# Fitting a nanobody to a plant Sin3-associated polypeptide

How do you grip a surface that mixes charged side chains with oily ones? Covering the oily groups is generally favorable, but taking water away from a charge is costly unless something replaces it. That is the problem posed by our site on the 18 kDa Sin3-associated polypeptide of green plants.

Here is the target: MAEGQRRPGRQMPPPGRGPPPPPPAKPAAPRLEPVDREKTCPLLLRVFTKVGGHHSDEDFAVRGKEPKDEVQIYTWMDATLRELTDLVKEVAPEARRRDAILSFAFVYPDKRGRFVVREVGRTFSYPNGRRPDSGSKALGDLSFQIGDYLDVAILTQ

And here is the starting nanobody: EVQLVESGGGLVQPGGSLRLSCAASGFTLSYFIMAWFRQAPGKEREGVSGIFSLGGETYYADSVKGRFTISSDNAKNTVYLQMNSLRPEDTAVYYCARAWPVFIGRISERLFDYWGKGTLVTVSS

The two are predicted to dock like this:
């Protein structure tokens, strides 16, 4: 699995990382150990939401001109996409629709230093147990790096 | 085990001062939102003040701005509420509470997962 690089928030970006690696051909690696949240400093996560689709790469191209629909949260590397779905539902009414699907993307600089929006998983707003989704995947399982932004597309079936 | 223990309540005359303390154990206080709520007889519990030490943020209800000051001593894992210029309407049981640092600047009791047992403040002549 390729090792990503950390980006400095709104300052000069570090050298970018390539796309997430393909899924392993072997049995999946063990999931990240749960974080002792009571004693671990949380990370700051900038979350951008949009109905109908993800923000484009161009929406993040100019520092200081990121989309206005930003929510800042503090969380941990063991936060799952299910947990993040529940948080988005608290701030975005469209995500509370029974048929809503949330698409999660990481925003980070690529190898050329351009910010890119790369989808990492999807969840159903109301899972029924028979339809698999990415809800059990943690930020750490998805190769999130501190300083990445989270872009959330609120979709419907 | 997460615990919150309030102290410093008591009887005070109008215009007086009290300092409430909330000693936290079982977690690192500065990583969470800590807040004071109060409940007067016959009234709903209301948010008074909050602090998020890691994020450097504080919150005050309009009714206490300029009179109350929230602070923390992270080495002692303790939050304080300095209450000055107390009024009879400040009479209440004061509760210390903790929330995950997700709703910064919001003071809604639904967001708080651990609560102390409260300390009584009575402001009367």

Residues are numbered sequentially along each chain, without an antibody numbering scheme. The target's site spans a loop from R37 to P42, a strand around Y74, the nearby W76, and a helical surface bearing D86, L87, E90 and V91.

A script makes each set of changes to the best design so far, which we call the template. Every structure and every shift in binding you will meet is computed by a model, and none is measured.

## F27K, T28D and Y31V

We begin in CDR1, where F27K, T28D and Y31V are predicted to impair binding severely. In the template, F27 rests against the target's E38, T28 makes a backbone hydrogen bond with it, and Y31 covers the target's K39 through P42. The new design cannot be placed with confidence. Lost aromatic surface may be responsible, as may an aspartate beside the acidic E38.

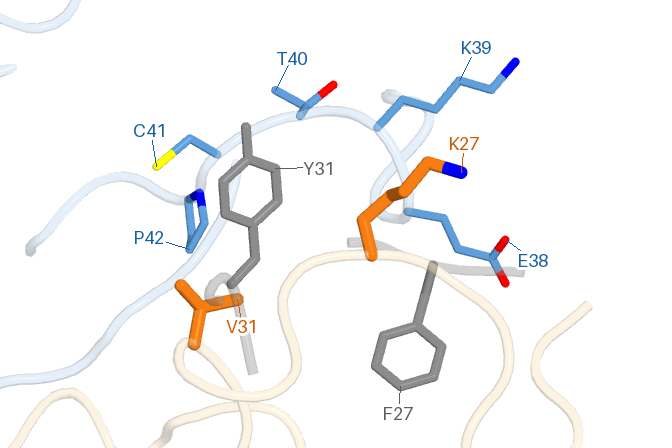
Y31V and F27K are shown near target residues E38 to P42, with old side chains gray, new ones orange and the target's residues blue. In every panel, a dashed line is a polar contact in that particular model; a bond that most other predictions lack is treated as absent in the text.

## Y31H and F52G

With Y31H and F52G, predicted affinity falls sharply. Histidine offers the target's loop a smaller, more polar ring, while glycine removes the CDR2 side chain that lies against the target's Y74. No reliable pose emerges, and we cannot say which loss matters more.

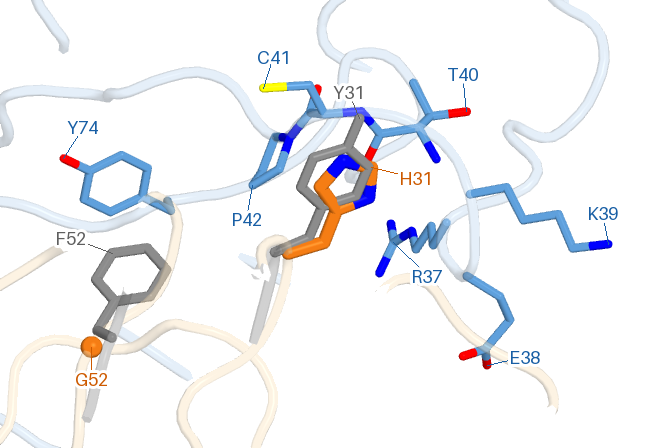
Y31H and F52G are laid onto the template's pose, beside target residues R37 to P42 and Y74.

## R98G and F103M

The design carrying R98G and F103M is far less likely to bind, by the model. In the template's CDR3, R98 forms a salt bridge with the target's E38, and F103 leans on the target's E90. The new arrangement is uncertain, but glycine cannot supply a countercharge, which is a plausible cause.

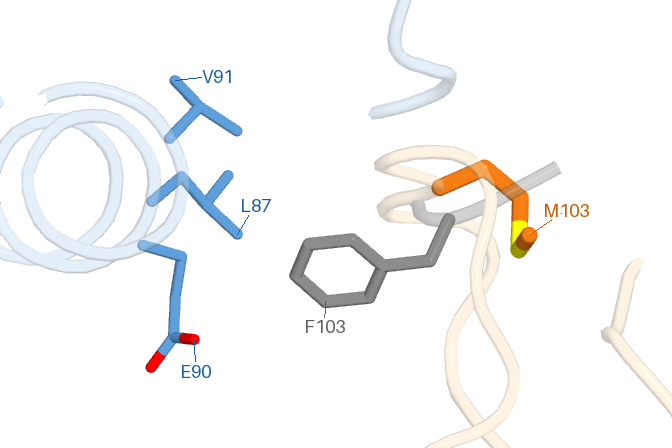
F103M is shown with target residues L87, E90 and V91.

## G26A, R98P and P101G

Together, G26A, R98P and P101G are predicted to be very damaging. G26 only grazes the target, but R98 supplies the salt bridge, and P101 sits against the target's Y74 and W76 while hydrogen bonding to the Y74 backbone. The model settles on no pose. Beyond the lost charge, adding a proline at one place and removing one at another may reshape CDR3.

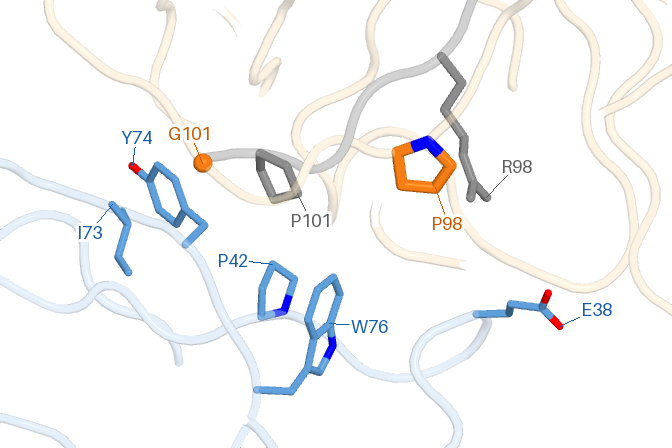
P101G and R98P appear with target residues E38, P42, I73, Y74 and W76.

## F32N and I104Y

With F32N and I104Y, the nanobody is predicted to bind more weakly. The template's F32 touches both E38 and W76 of the target, and its I104 meets the target's Y74. Asparagine may cover too little, or tyrosine may be too bulky, though without a dependable pose both ideas remain guesses.

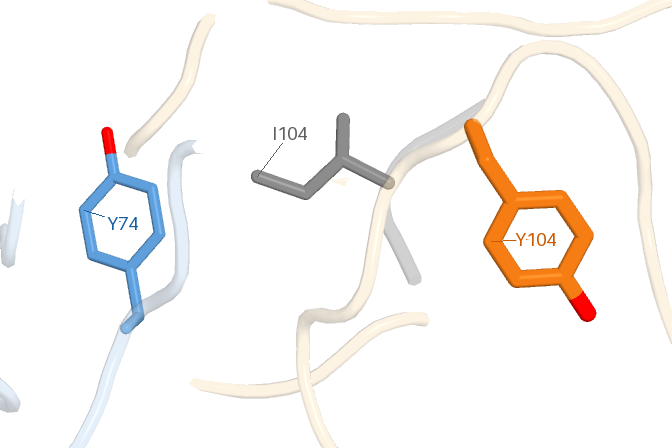
I104Y is overlaid on the template's pose, next to the target's Y74.

## R98Y and W100A

Predicted affinity falls steeply with R98Y and W100A. Tyrosine cannot replace arginine's charge opposite the target's E38, and alanine lacks the broad ring that lies against the target's R37 and W76. Either loss could explain why this design finds no clear placement. Our template is still the starting nanobody.

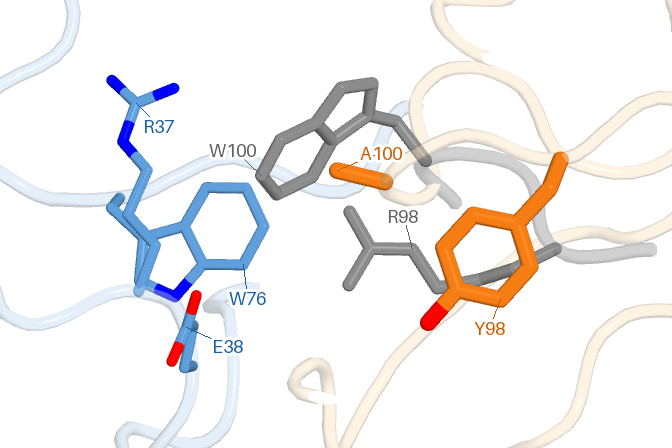
W100A and R98Y are shown with target residues R37, E38 and W76.

## V102I and F103L

V102I and F103L are predicted to be tolerated, leaving binding about the same. Position 102 keeps its contact with the target's L87 and now reaches I73, while position 103 stays on the target's E90 and adds V91. These hydrophobic swaps touch more residues without any evident gain, so the template stays as it is.

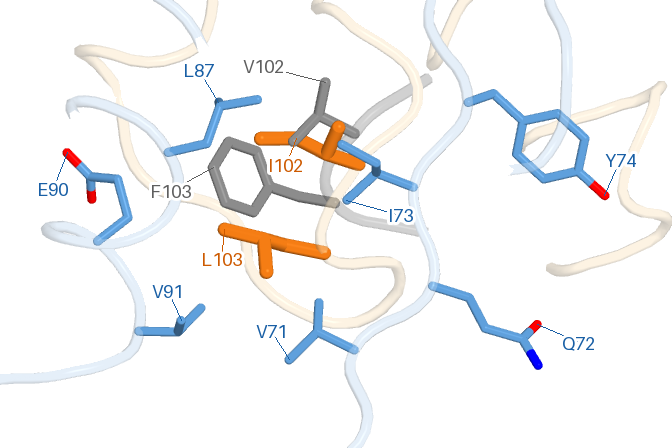
V102I and F103L appear among target residues V71 to Y74, L87, E90 and V91.

## I104P and R106L

The pair I104P and R106L is predicted to improve binding. Position 104 moves from the target's Y74 to V71, and L106 brushes the target's V91, where arginine had no lasting contact. Such modest contacts hardly explain the gain, although proline might favor a useful loop shape. Both changes enter the template.

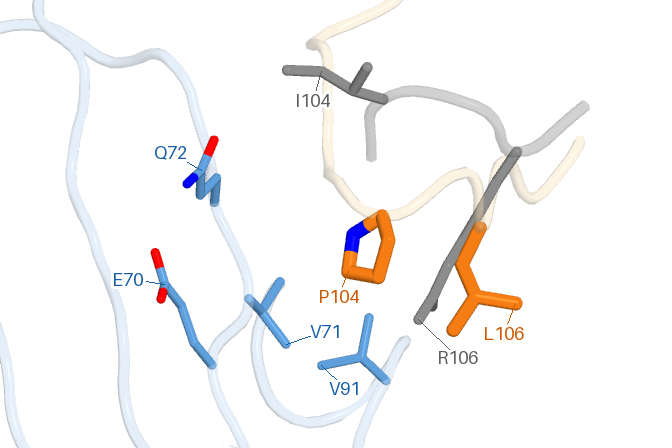
I104P and R106L are shown near target residues E70, V71, Q72 and V91, with the old binder laid onto the new pose.

## G55A, W100L and V102I

Predicted affinity rises with G55A, W100L and V102I. In the current template, W100 hydrogen bonds to the target's Y74 backbone and touches its T75, W76, E83 and L87. Leucine keeps only W76. Position 55 still skims the target's Y74, and position 102 still meets its I73 and L87. The contacts do not account for this improvement, and we carry all three changes forward.

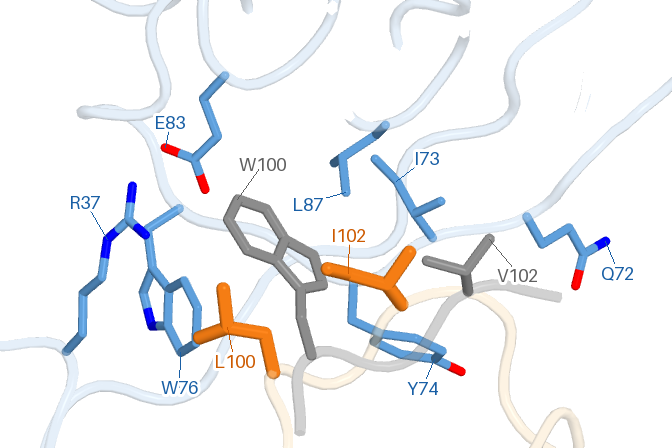
W100L and V102I appear with target residues including I73, Y74, W76, E83 and L87.

## P101R, F103L and S108R

The design with P101R, F103L and S108R is predicted to bind more tightly, and it becomes the template. Notice how CDR3 rearranges. Position 101 leaves the target's Y74 to form a salt bridge with D86 and rest on L87. The binder's I102 leaves the target's I73 and L87, takes over the backbone hydrogen bond with Y74, and settles against Y74 and W76.

Position 103 trades a backbone hydrogen bond with the target's Q72 for packing against I73, L87 and E90. Where serine made no steady contact, the binder's R108 holds E90 through a salt bridge and a hydrogen bond to its backbone. Pairing positive charges with this acidic helix plausibly helps, but we cannot credit any single change.

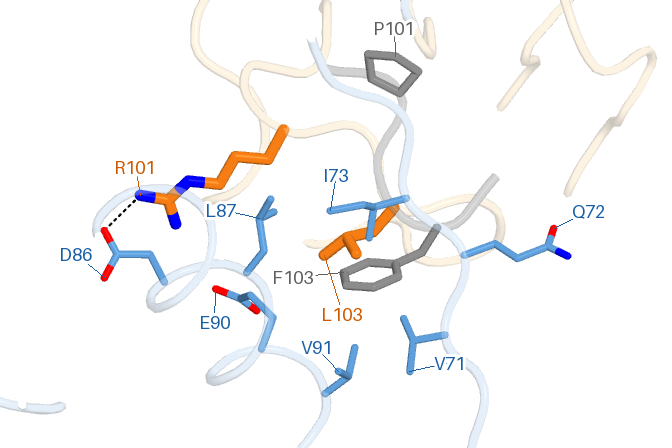
F103L and P101R are shown with target residues including Q72, I73, D86, L87 and E90.

## S30R and F52L

S30R and F52L make the nanobody much less likely to bind, by the model. Position 30 has no stable partner before or after, and L52 still meets the target's Y74. Elsewhere, the binder's R110 stops packing against the target's E90. Perhaps leucine is a poor substitute for ring-against-ring contact, but these small differences leave so large a drop mostly unexplained.

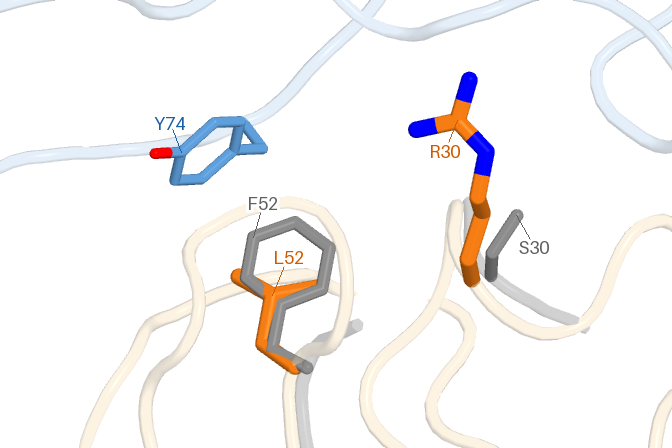
F52L and S30R are shown with the target's Y74.

## T28I and R101K

T28I with R101K is predicted to be advantageous. I28 preserves the backbone hydrogen bond to the target's E38 and adds packing against K39, whose long aliphatic stem can suit a hydrophobic neighbor. K101 stays on the target's L87 but loses the salt bridge to D86, so that bridge appears dispensable here. We take both changes into the template.

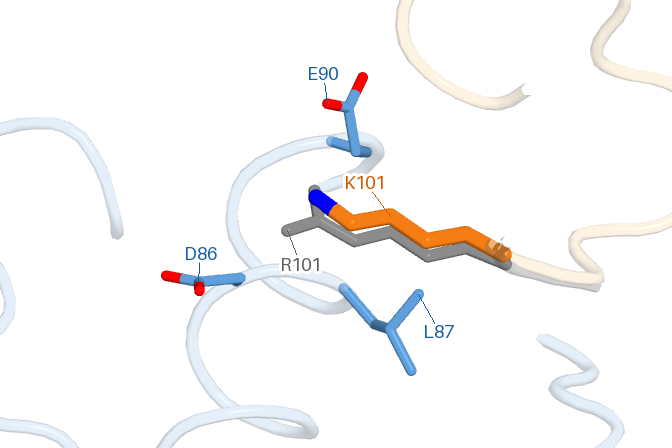
R101K appears beside target residues D86, L87 and E90.

## Y31K, F52Y and L106D

Y31K, F52Y and L106D are predicted to impair binding greatly. Lysine removes the ring lying along the target's loop, tyrosine adds a hydroxyl near the target's Y74, and aspartate puts a negative charge where leucine lightly touched the target's E90 and V91. Each could hurt, and there is no trustworthy pose to help us choose.

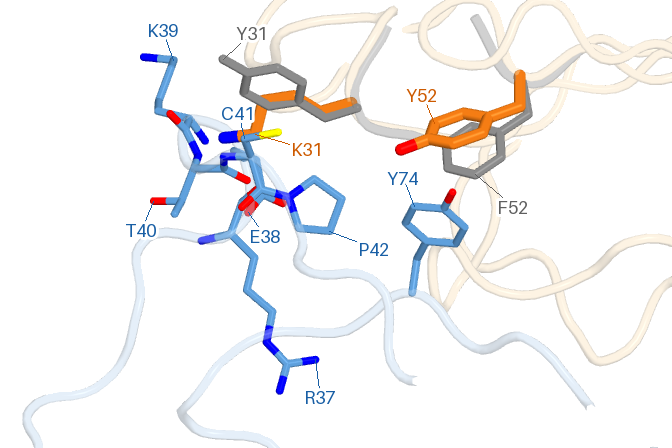
Y31K and F52Y are superimposed on the template's pose, with target residues R37 to P42 and Y74.

## R108K and L111N

With R108K and L111N, the design is predicted to bind far more weakly. K108 loses arginine's hold on the target's E90, N111 scarcely reaches that residue, and the binder's R110 no longer packs there. The binder's K101 gains a salt bridge to E90, and its I102 reaches the target's P42, apparently without compensating. Charge alone may be insufficient here, since arginine's longer reach and flat, hydrogen-bonding tip could both matter.

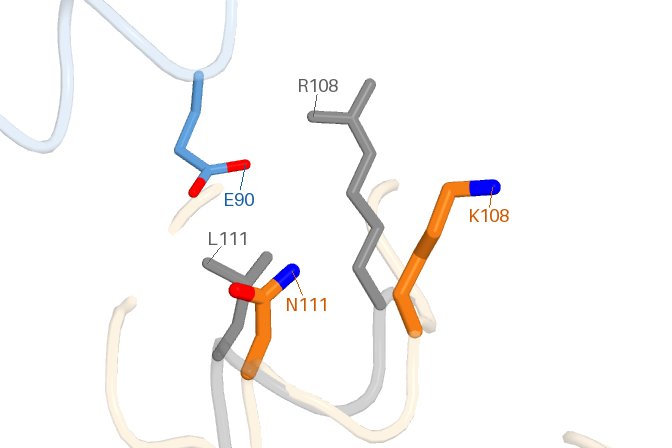
R108K and L111N are shown around the target's E90.

## F27R, R98Y and I102L

F27R, R98Y and I102L are predicted to be strongly damaging, so the template stands. R27 still touches the target's E38, and L102 keeps isoleucine's contacts while adding the target's P42. Y98, however, loses the salt bridge. CDR1 also shifts: I28 lets go of the target's E38 and K39, and Y31 leaves K39, while the binder's L29 and S30 pick up contacts with the target's W76, R37 and K39. One reading is that R98 helps keep the neighboring loop aligned on the target.

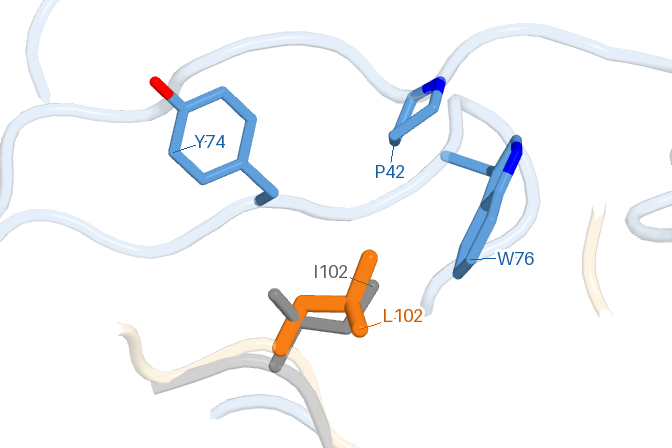
I102L appears with target residues P42, Y74 and W76.

## What this target wants from a binder

The best design is the template established by T28I and R101K, and it is predicted to bind far more tightly than the starting nanobody, with a confidently modelled interface. Relative to the start, it carries T28I, G55A, W100L, P101K, V102I, F103L, I104P, R106L and S108R.

Its sequence is: EVQLVESGGGLVQPGGSLRLSCAASGFILSYFIMAWFRQAPGKEREGVSGIFSLAGETYYADSVKGRFTISSDNAKNTVYLQMNSLRPEDTAVYYCARALKILPGLIRERLFDYWGKGTLVTVSS

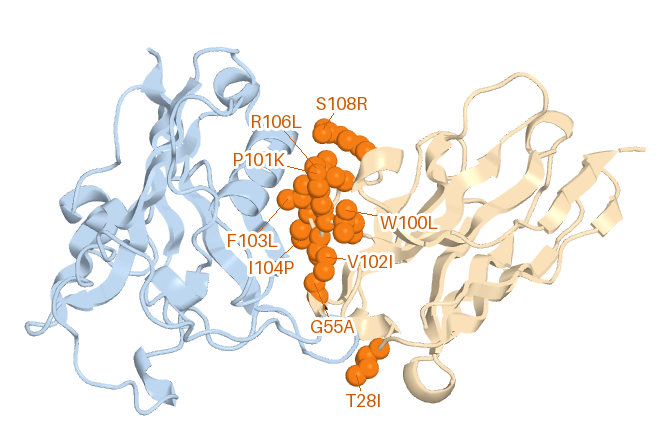
The whole final complex is shown with the target pale blue, the binder pale orange and the side chains that differ from the start as orange spheres.

Because the changes come in groups, what we conclude about any one position is an inference. At the target's E38 to P42 loop, the predictions favor aromatic binder residues at 27, 31 and 32, an isoleucine at 28 that keeps its backbone hydrogen bond, and R98 as the countercharge to E38.

Around the target's Y74 and W76, they favor hydrophobic cover from the binder's F52, L54, I102 and P104. A hydrogen bond to the Y74 backbone persists as the template improves, passing from position 101 to 102.

On the target's helix, they favor the binder's K101 and L103 against L87, and its R108, R110 and L111 gathered around E90.

The predictions disfavor designs that strip the rings from CDR1, replace F52 or R98, or loosen the hold on E90. They favor keeping those anchors while adjusting the middle of CDR3, so that nonpolar side chains cover the center of the site and arginines meet the glutamates on either side.